Q: A lone lysine stands among the many leucines of this mostly helical site, on a transcriptional regulator from Gammaproteobacteria.

The target sequence is: MDTKKYDRALQLEILNALMDADPSPLRKAQEDALIAKFSDYKQFVANAIYLERHGLIEKPFVVVSALSGSVDYVFNATACRLTEKGIDFLIGDEGLSSLLNVLVVRLHADTLEALQEVVNSSALPPEKKKGLLDKLKELPADSIKHLTLQLLTQGVLNLPHAVQLIQKALT

The starting minibinder, 70 residues in three helices, is: SRRSRRLIRRKILELIIRIDDVGPEDAEELAREALRVRDEPDISPEEREIAEWLAIFFFSVAFRDEIRRQ

Backbone model:
């Protein structure tokens, strides 16, 4: 139980299921489909409580004490809802600003690497390749985004054409 | 509309979860899906920017595979 106890994708499954039903409670079929996405019930409980602690959902469980003294978490489909914060997280722009910043860091390096592979795979003279690679390394993330989007929107999977567009943008 | 904005946000979040499990065989389709989301008329500026980053990320996965197979 130590590899992926908390999982952002599974947390989004909880939020999206509640949003689809909102303002109604989850129906039994929706509840069953949601819980089935988790590796076990303990994983579902952990991720739902995580969302509750962050104020994104409310009343996810009824706590039941066994005669043994153990505690069971029974999913409270009738009362479990997104909070206003949870709704705003899913549809508001404020949460996206934080997500955007994280995404830029994660995706920028991979995209830059792809552009560098384009230049390195070209037939250009070595000194020209070095000049382009140096200029690529100096570009801010927004410029890398714009350049790569031009390649994508022109449908460029043609290596010579991609090299031409990179040269034009950088010179 | 609120329903149309919720659908856009859901599509973006579904694309985000694919970042860690995309392979070259899926990447071009996911890039095109991200572009379709970018072009939704009710998309917000921040959603559009995220969709653009997703599109170029998935495109870069497909493109690197194409380069290596040339």

What are the answers based on?

A: Every structure and binding effect here is computed, not measured. Each variant is compared with the reference, the best design so far.

Q: In the binder's third helix, Ile56 rests against target Thr111, Lys145, Thr148 and Leu149. Is p.Ile56Ala predicted to bind worse than the starting design?

A: No, far better, and it becomes the reference. Alanine keeps only Thr148 and Leu149. Isoleucine probably crowds this spot, and a methyl group may let the helix settle.

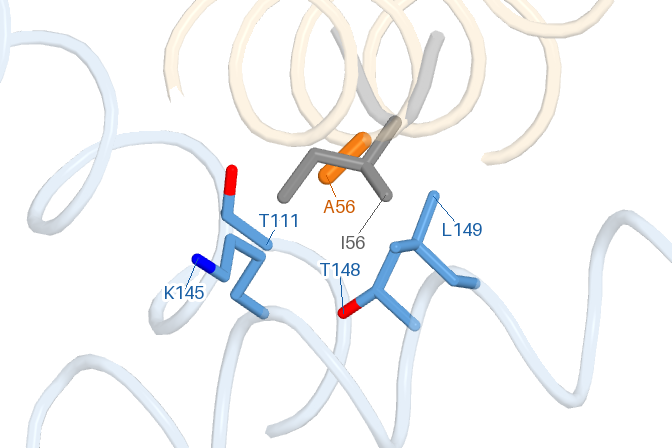
The p.Ile56Ala edit (old side chain gray, new orange) beside target Thr111, Lys145, Thr148 and Leu149 (blue). Here and below, any dashes link polar atoms that lie close in one sampled model; some don't hold up in repeat predictions, and the text doesn't count them.

Q: Binder Glu46, early in that helix, lies near the like-charged target Asp93. Claim: p.Glu46Gln and the reference are predicted to bind about equally. True or false?

A: True, so the reference stays. Glutamine removes the charge, touches target Leu96 and hydrogen-bonds to Ser97. The repulsion apparently costs little.

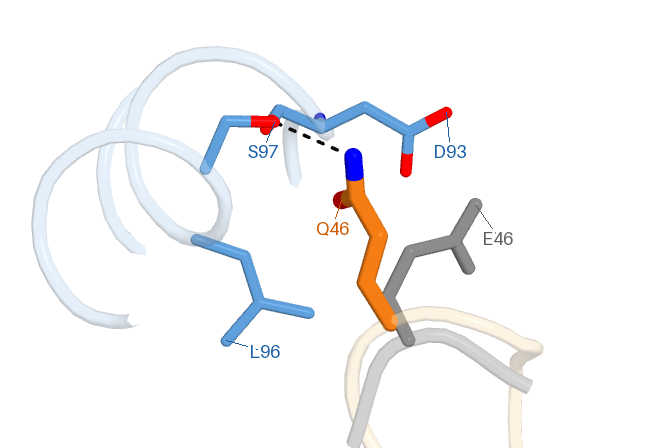
The p.Glu46Gln edit with target Asp93, Leu96 and Ser97.

Q: First-helix Arg9 contacts target Leu90, Ile91 and Leu96 and hydrogen-bonds to Ile91's backbone, while binder Glu49 sits near target Asp142. Is p.Arg9Asn/p.Glu49Asp predicted to bind more tightly than the reference?

A: No, about as tightly, and neither edit is kept. Asn9 has no lasting contact. Asp49 remains near Asp142 but forms a salt bridge with target Lys145, so a loss and a gain may cancel.

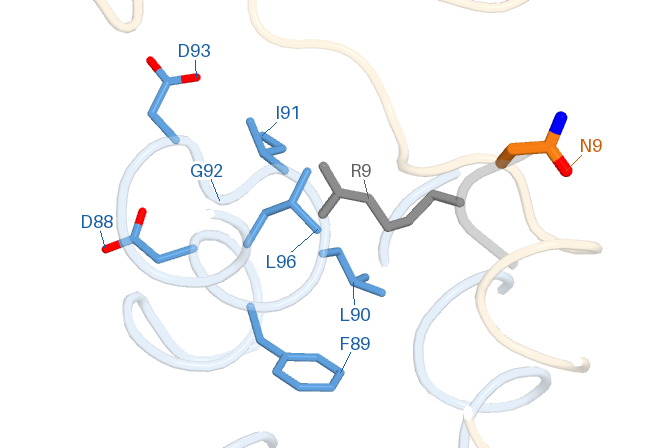
The p.Arg9Asn edit with target Leu90, Ile91 and Leu96.

Q: Binder Ala56 touches target Thr148 and Leu149. Is p.Ala56His expected to bind worse?

A: Yes, far worse, and it is discarded. No reliable bound arrangement emerges, so its contacts are unknown. A rigid, polar ring plausibly cannot fit here.

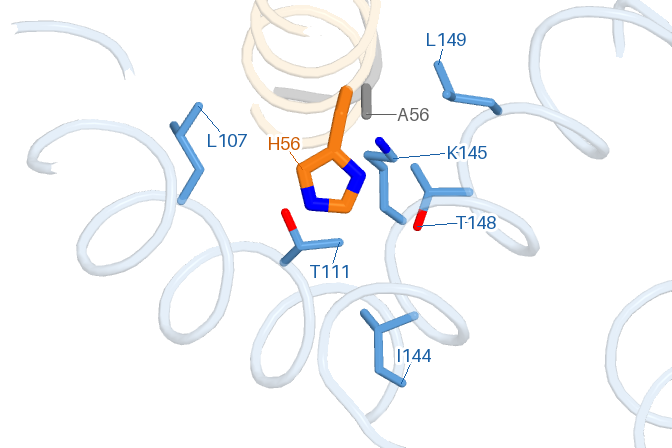
The p.Ala56His edit with target Thr111, Thr148 and Leu149.

Q: Late in the third helix, Ile67 meets target Glu117, Val118 and Leu159. True or false: p.Ile67Leu leaves predicted binding about the same?

A: True, and isoleucine stays. Leucine reaches the same partners, suggesting that the position of the branch matters little.

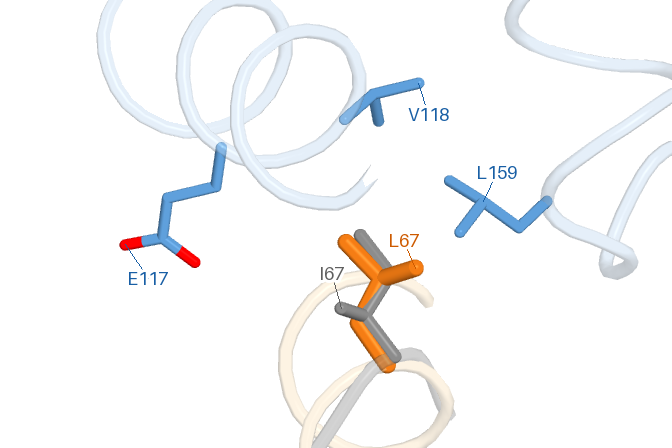
The p.Ile67Leu edit with target Glu117, Val118 and Leu159, the old binder overlaid on the new pose.

Q: Third-helix Ser60 only grazes target Asp110, Thr111 and Ala114. Does p.Ser60Ala tighten modelled binding?

A: No, it is comparable, so serine remains. Alanine nestles against Thr111, and the hydroxyl seems dispensable.

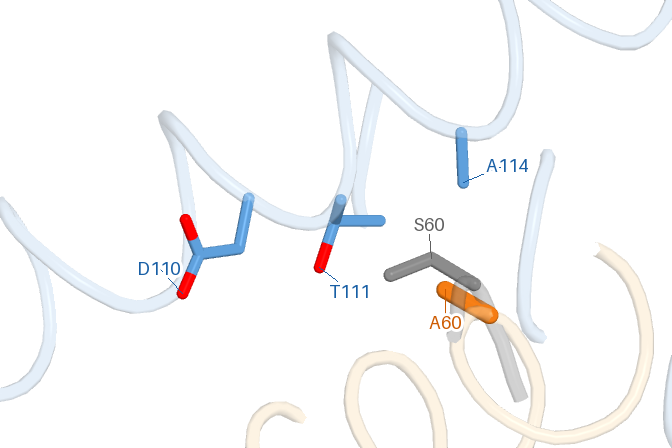
The p.Ser60Ala edit with target Asp110, Thr111 and Ala114.

Q: Binder Arg9 lies along target Leu90, Ile91 and Leu96. Is p.Arg9Lys worse in the predictions?

A: No, they are comparable, and the reference holds. Lysine touches Leu90, Gly92 and Leu96 and hydrogen-bonds to the backbone of target Phe89, Gly92 and Glu94. One long, positive side chain probably stands in for the other.

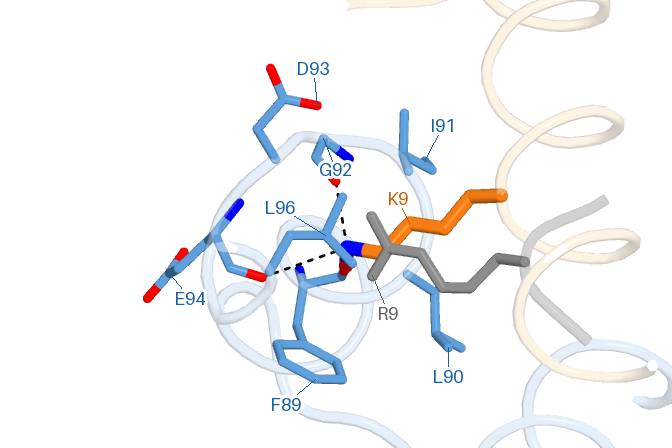
The p.Arg9Lys edit with target Phe89, Leu90, Gly92, Glu94 and Leu96.

Q: Third-helix Phe59 covers target Leu151, Leu152 and Leu157. Claim: p.Phe59Gly is predicted to bind about as well as the reference. True or false?

A: True, though it is not adopted. Glycine scarcely reaches Leu152, but binder Phe63 picks up Leu151, and binder Ala56 and Ser60 gain contacts. These shifts may offset the missing ring.

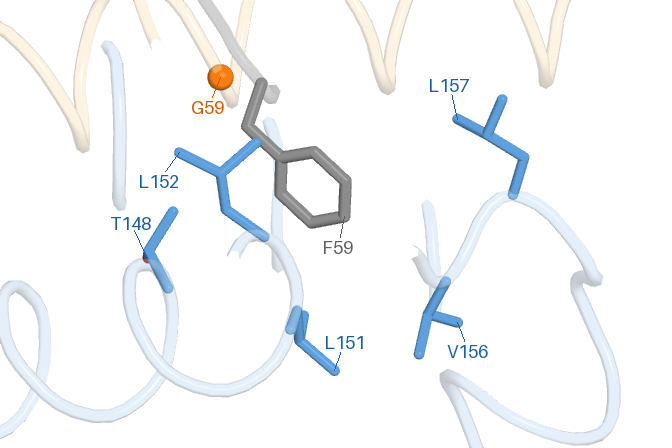
The p.Phe59Gly edit with target Leu151, Leu152 and Leu157.

Q: Third-helix Glu52 pairs with target Lys145 and touches Leu149, while binder Ile67 meets target Glu117, Val118 and Leu159. Is p.Glu52Tyr/p.Ile67Val computed to bind more tightly?

A: No, far less tightly, and both edits are dropped. Tyr52 lies against Lys145, His146 and Leu149 and hydrogen-bonds to His146, but the salt bridge is gone. Val67 keeps only Leu159, and binder Ala31 and Leu35 lose target Leu152. The lost charge pair is a plausible cause, though neither edit is isolated.

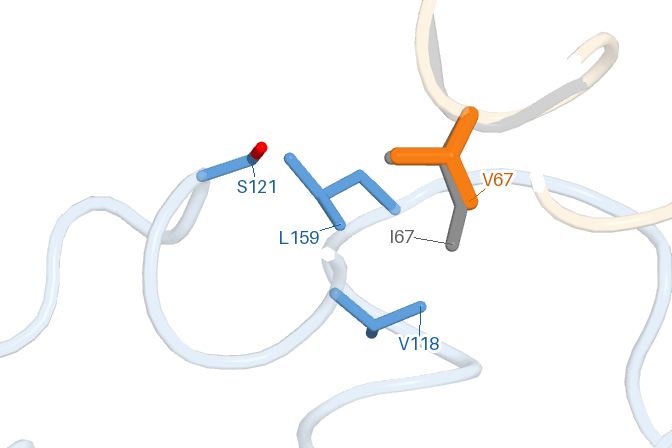
The p.Ile67Val edit with target Val118, Ser121 and Leu159, the old binder overlaid on the new pose.

Q: Binder Arg9 still has its contacts with target Leu90, Ile91 and Leu96. Is p.Arg9Tyr predicted to bind worse?

A: No, better, and it becomes the reference. Tyrosine lies against target Asn16 and Leu96, while binder Arg6 gains a hydrogen bond to Asn16. A ring likely covers this largely nonpolar patch better than a flexible, charged chain.

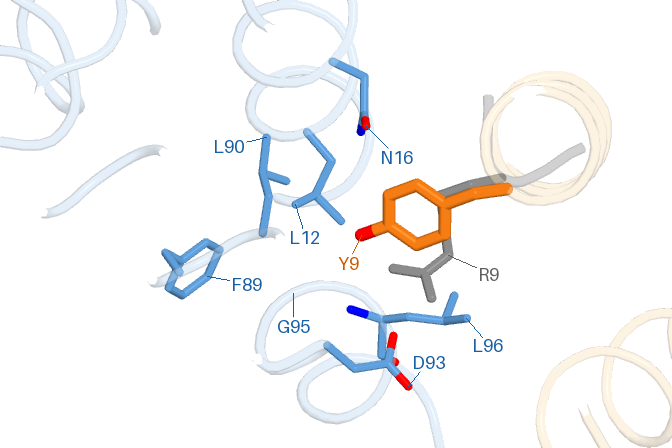
The p.Arg9Tyr edit with target Asn16, Leu90 and Leu96.

Q: Besides that hydrogen bond, first-helix Arg6 has a salt bridge to target Asp20. Third-helix Phe63 contacts target Val118, Leu151, Leu157 and Ala162. True or false: p.Arg6Tyr/p.Phe63Leu and the reference have similar predicted binding?

A: False; the variant does better, and both edits carry forward. Tyr6 rests on target Met19, and Leu63 keeps Val118 and Leu157. Binder Glu66 gains target Leu159, and binder Ile67 gains Ser121. The smaller leucine may let the helix end approach, but the credit cannot be divided.

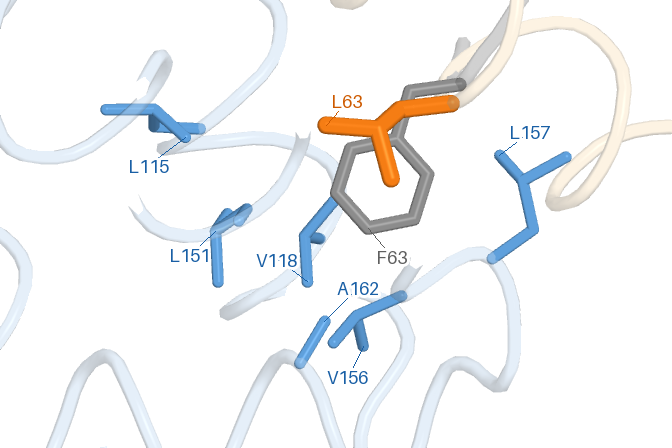
The p.Phe63Leu edit with target Val118, Leu151, Leu157 and Ala162.

Q: Binder Tyr6 touches target Met19, and the binder's loop residue Asp20 pairs with target Arg106. Is p.Tyr6Phe/p.Asp20Glu expected to bind more tightly?

A: No, about as tightly, so the reference stands. Phe6 just brushes target Leu90, and Glu20 preserves the salt bridge. The Met19 contact may therefore be minor.

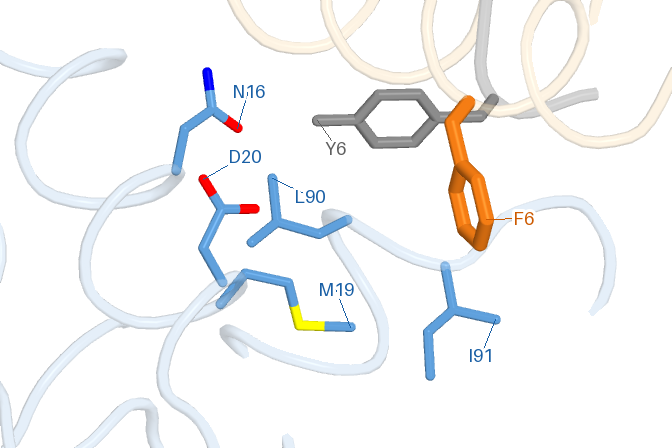
The p.Tyr6Phe edit with target Met19 and Leu90.

Q: In the current reference, binder Tyr9 sits on target Leu90 and Leu96. Does p.Tyr9Phe weaken predicted binding?

A: No, they are comparable, and tyrosine stays. Phenylalanine covers the same leucines, suggesting that the ring matters more than the hydroxyl.

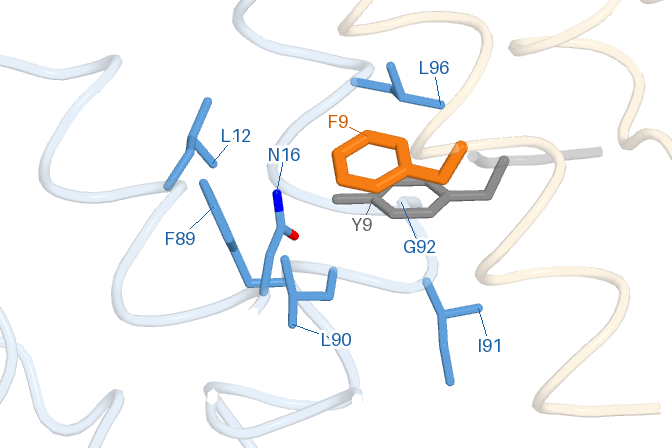
The p.Tyr9Phe edit with target Leu90 and Leu96.

Q: Binder Phe59 covers target Leu151, Leu152 and Leu157. Third-helix Arg64 touches target Ala114 and forms salt bridges with Glu113 and Glu117. Claim: p.Phe59Gly/p.Arg64Lys matches the reference in modelled binding. True or false?

A: False; it does worse and is set aside. Lys64 retains the salt bridges, while Gly59 hardly meets Leu152. Glycine was tolerated when Phe63 could cover Leu151, and Leu63 may not compensate as well. The lysine could also contribute.

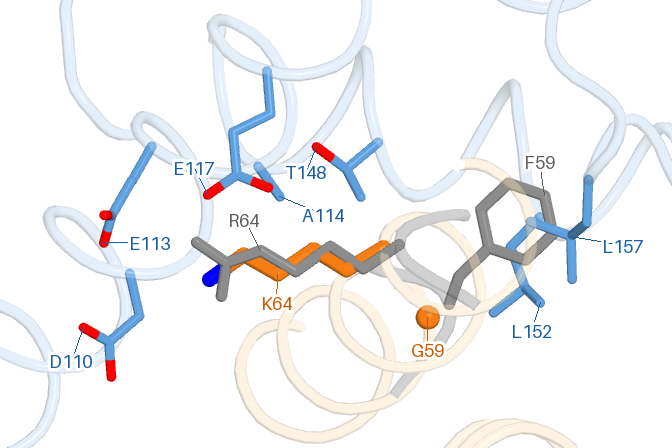
The p.Phe59Gly/p.Arg64Lys edits with target Glu113, Glu117, Leu152 and Leu157.

Q: Binder Ile67 now reaches target Glu117, Val118, Ser121 and Leu159. Is p.Ile67Ala predicted to bind more tightly?

A: No, about as tightly, and it is not kept. Alanine holds Glu117 and Val118, and binder Arg68 gains a salt bridge to Glu117. Bulk seems optional here, which points toward Tyr52 as the trouble in p.Glu52Tyr/p.Ile67Val.

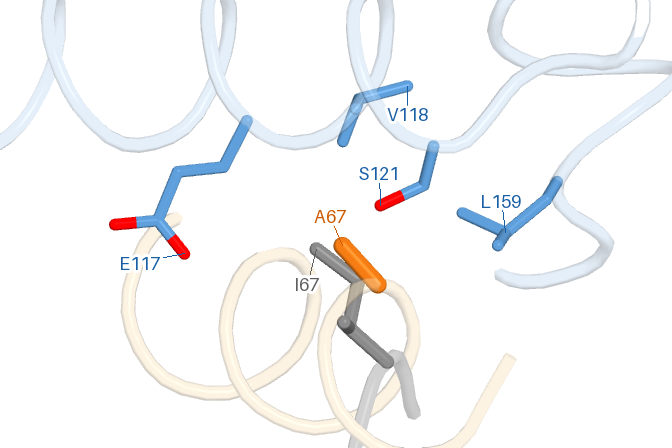
The p.Ile67Ala edit with target Glu117, Val118, Ser121 and Leu159.

Q: Second-helix Leu35 touches target Leu152, and binder Arg64 pairs with target Glu113 and Glu117. Is p.Leu35Ile/p.Arg64Lys computed to bind worse?

A: No, they are comparable, leaving the reference unchanged. Ile35 keeps Leu152. Lys64 touches Glu113, Ala114 and Glu117 but bridges only to Glu113. Lysine seems adequate, casting more suspicion on the glycine in p.Phe59Gly/p.Arg64Lys.

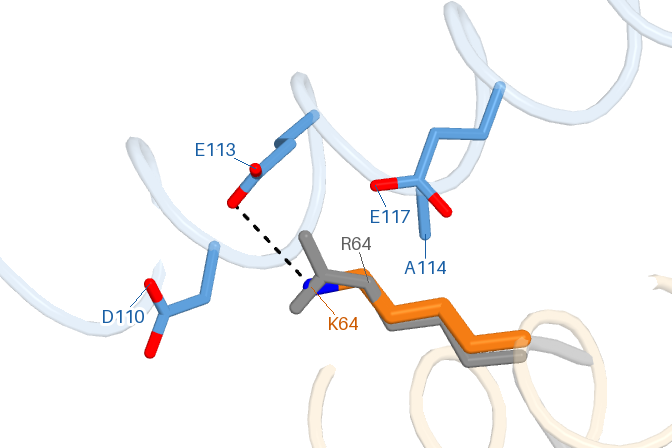
The p.Arg64Lys edit with target Glu113, Ala114 and Glu117.

Q: Binder Ala56 still rests on target Thr148 and Leu149. True or false: p.Ala56Val is expected to bind about equally?

A: True, and alanine remains. Valine adds target Thr111 and Lys145, giving it the partners isoleucine had. The space apparently admits valine but little more, although the surrounding binder has also changed.

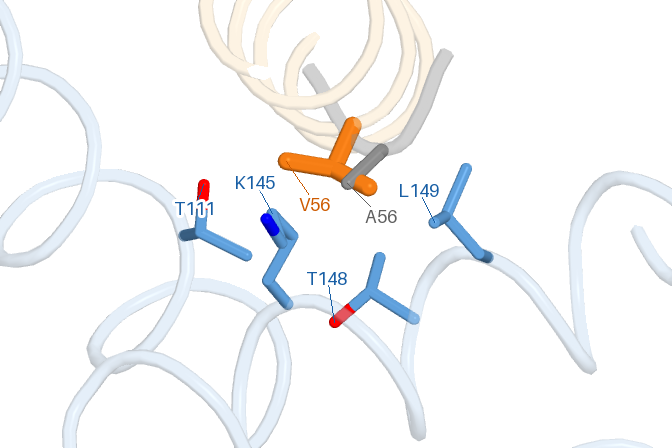
The p.Ala56Val edit with target Thr111, Lys145, Thr148 and Leu149.

Q: Next door, binder Ala55 makes only glancing contact with target Leu149 and Leu152. Does p.Ala55Leu bind more tightly in the predictions?

A: No, less tightly, so it is dropped. Leucine presses against both, but binder Ala31 and Leu35 lose Leu152. It probably displaces the second helix from that contact.

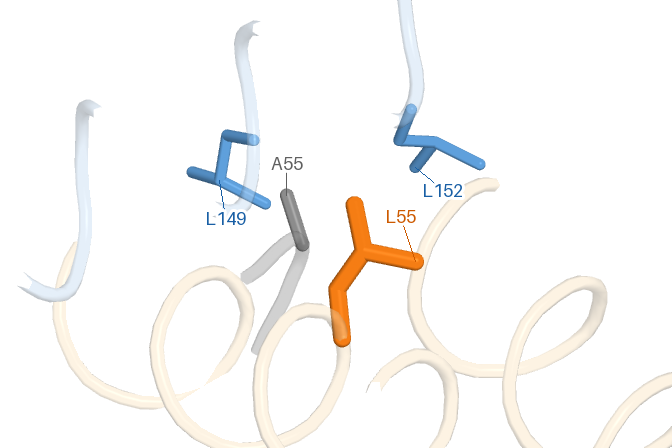
The p.Ala55Leu edit with target Leu149 and Leu152.

Q: Which design is best overall?

A: The one carrying p.Arg6Tyr/p.Arg9Tyr/p.Ile56Ala/p.Phe63Leu. It is predicted to bind far better than the start, with a confidently modelled interface.

Its sequence is: SRRSRYLIYRKILELIIRIDDVGPEDAEELAREALRVRDEPDISPEEREIAEWLAAFFFSVALRDEIRRQ

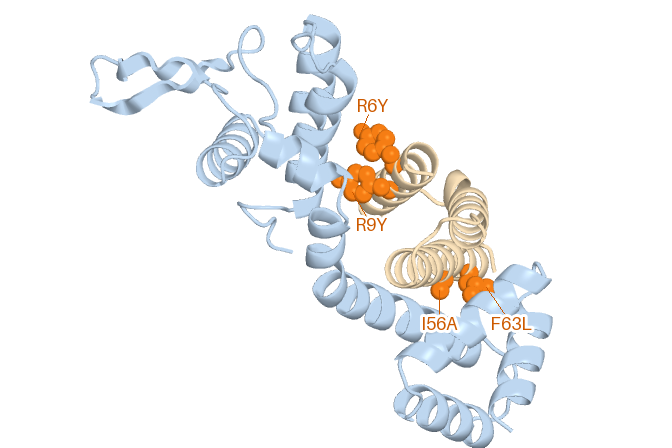
The final complex, with the target pale blue, the binder pale orange and the side chains that differ from the start as orange spheres.

Q: What does this target want from a binder?

A: The predictions favor a close-fitting third helix, with alanine at binder position 55 and alanine or valine at 56. They favor an aromatic ring at 9, over target Leu90 and Leu96, and the pairing of Tyr6 with Leu63. Alongside Leu63, binder Phe59 seems worth keeping, while 67 accepts large or small nonpolar residues. Binder Ile50, Trp53 and Phe57 line the target stretch from Leu96 to Asp110, though no variant tests them.

Complementary charges frame this core: an acid at binder 52 for target Lys145, an acid at binder 20 for target Arg106, and a base at binder 64 for target Glu113 and Glu117. The predictions disfavor leucine at 55, isoleucine or histidine at 56, and probably tyrosine at 52. Added contacts appear to help only where there is room for them.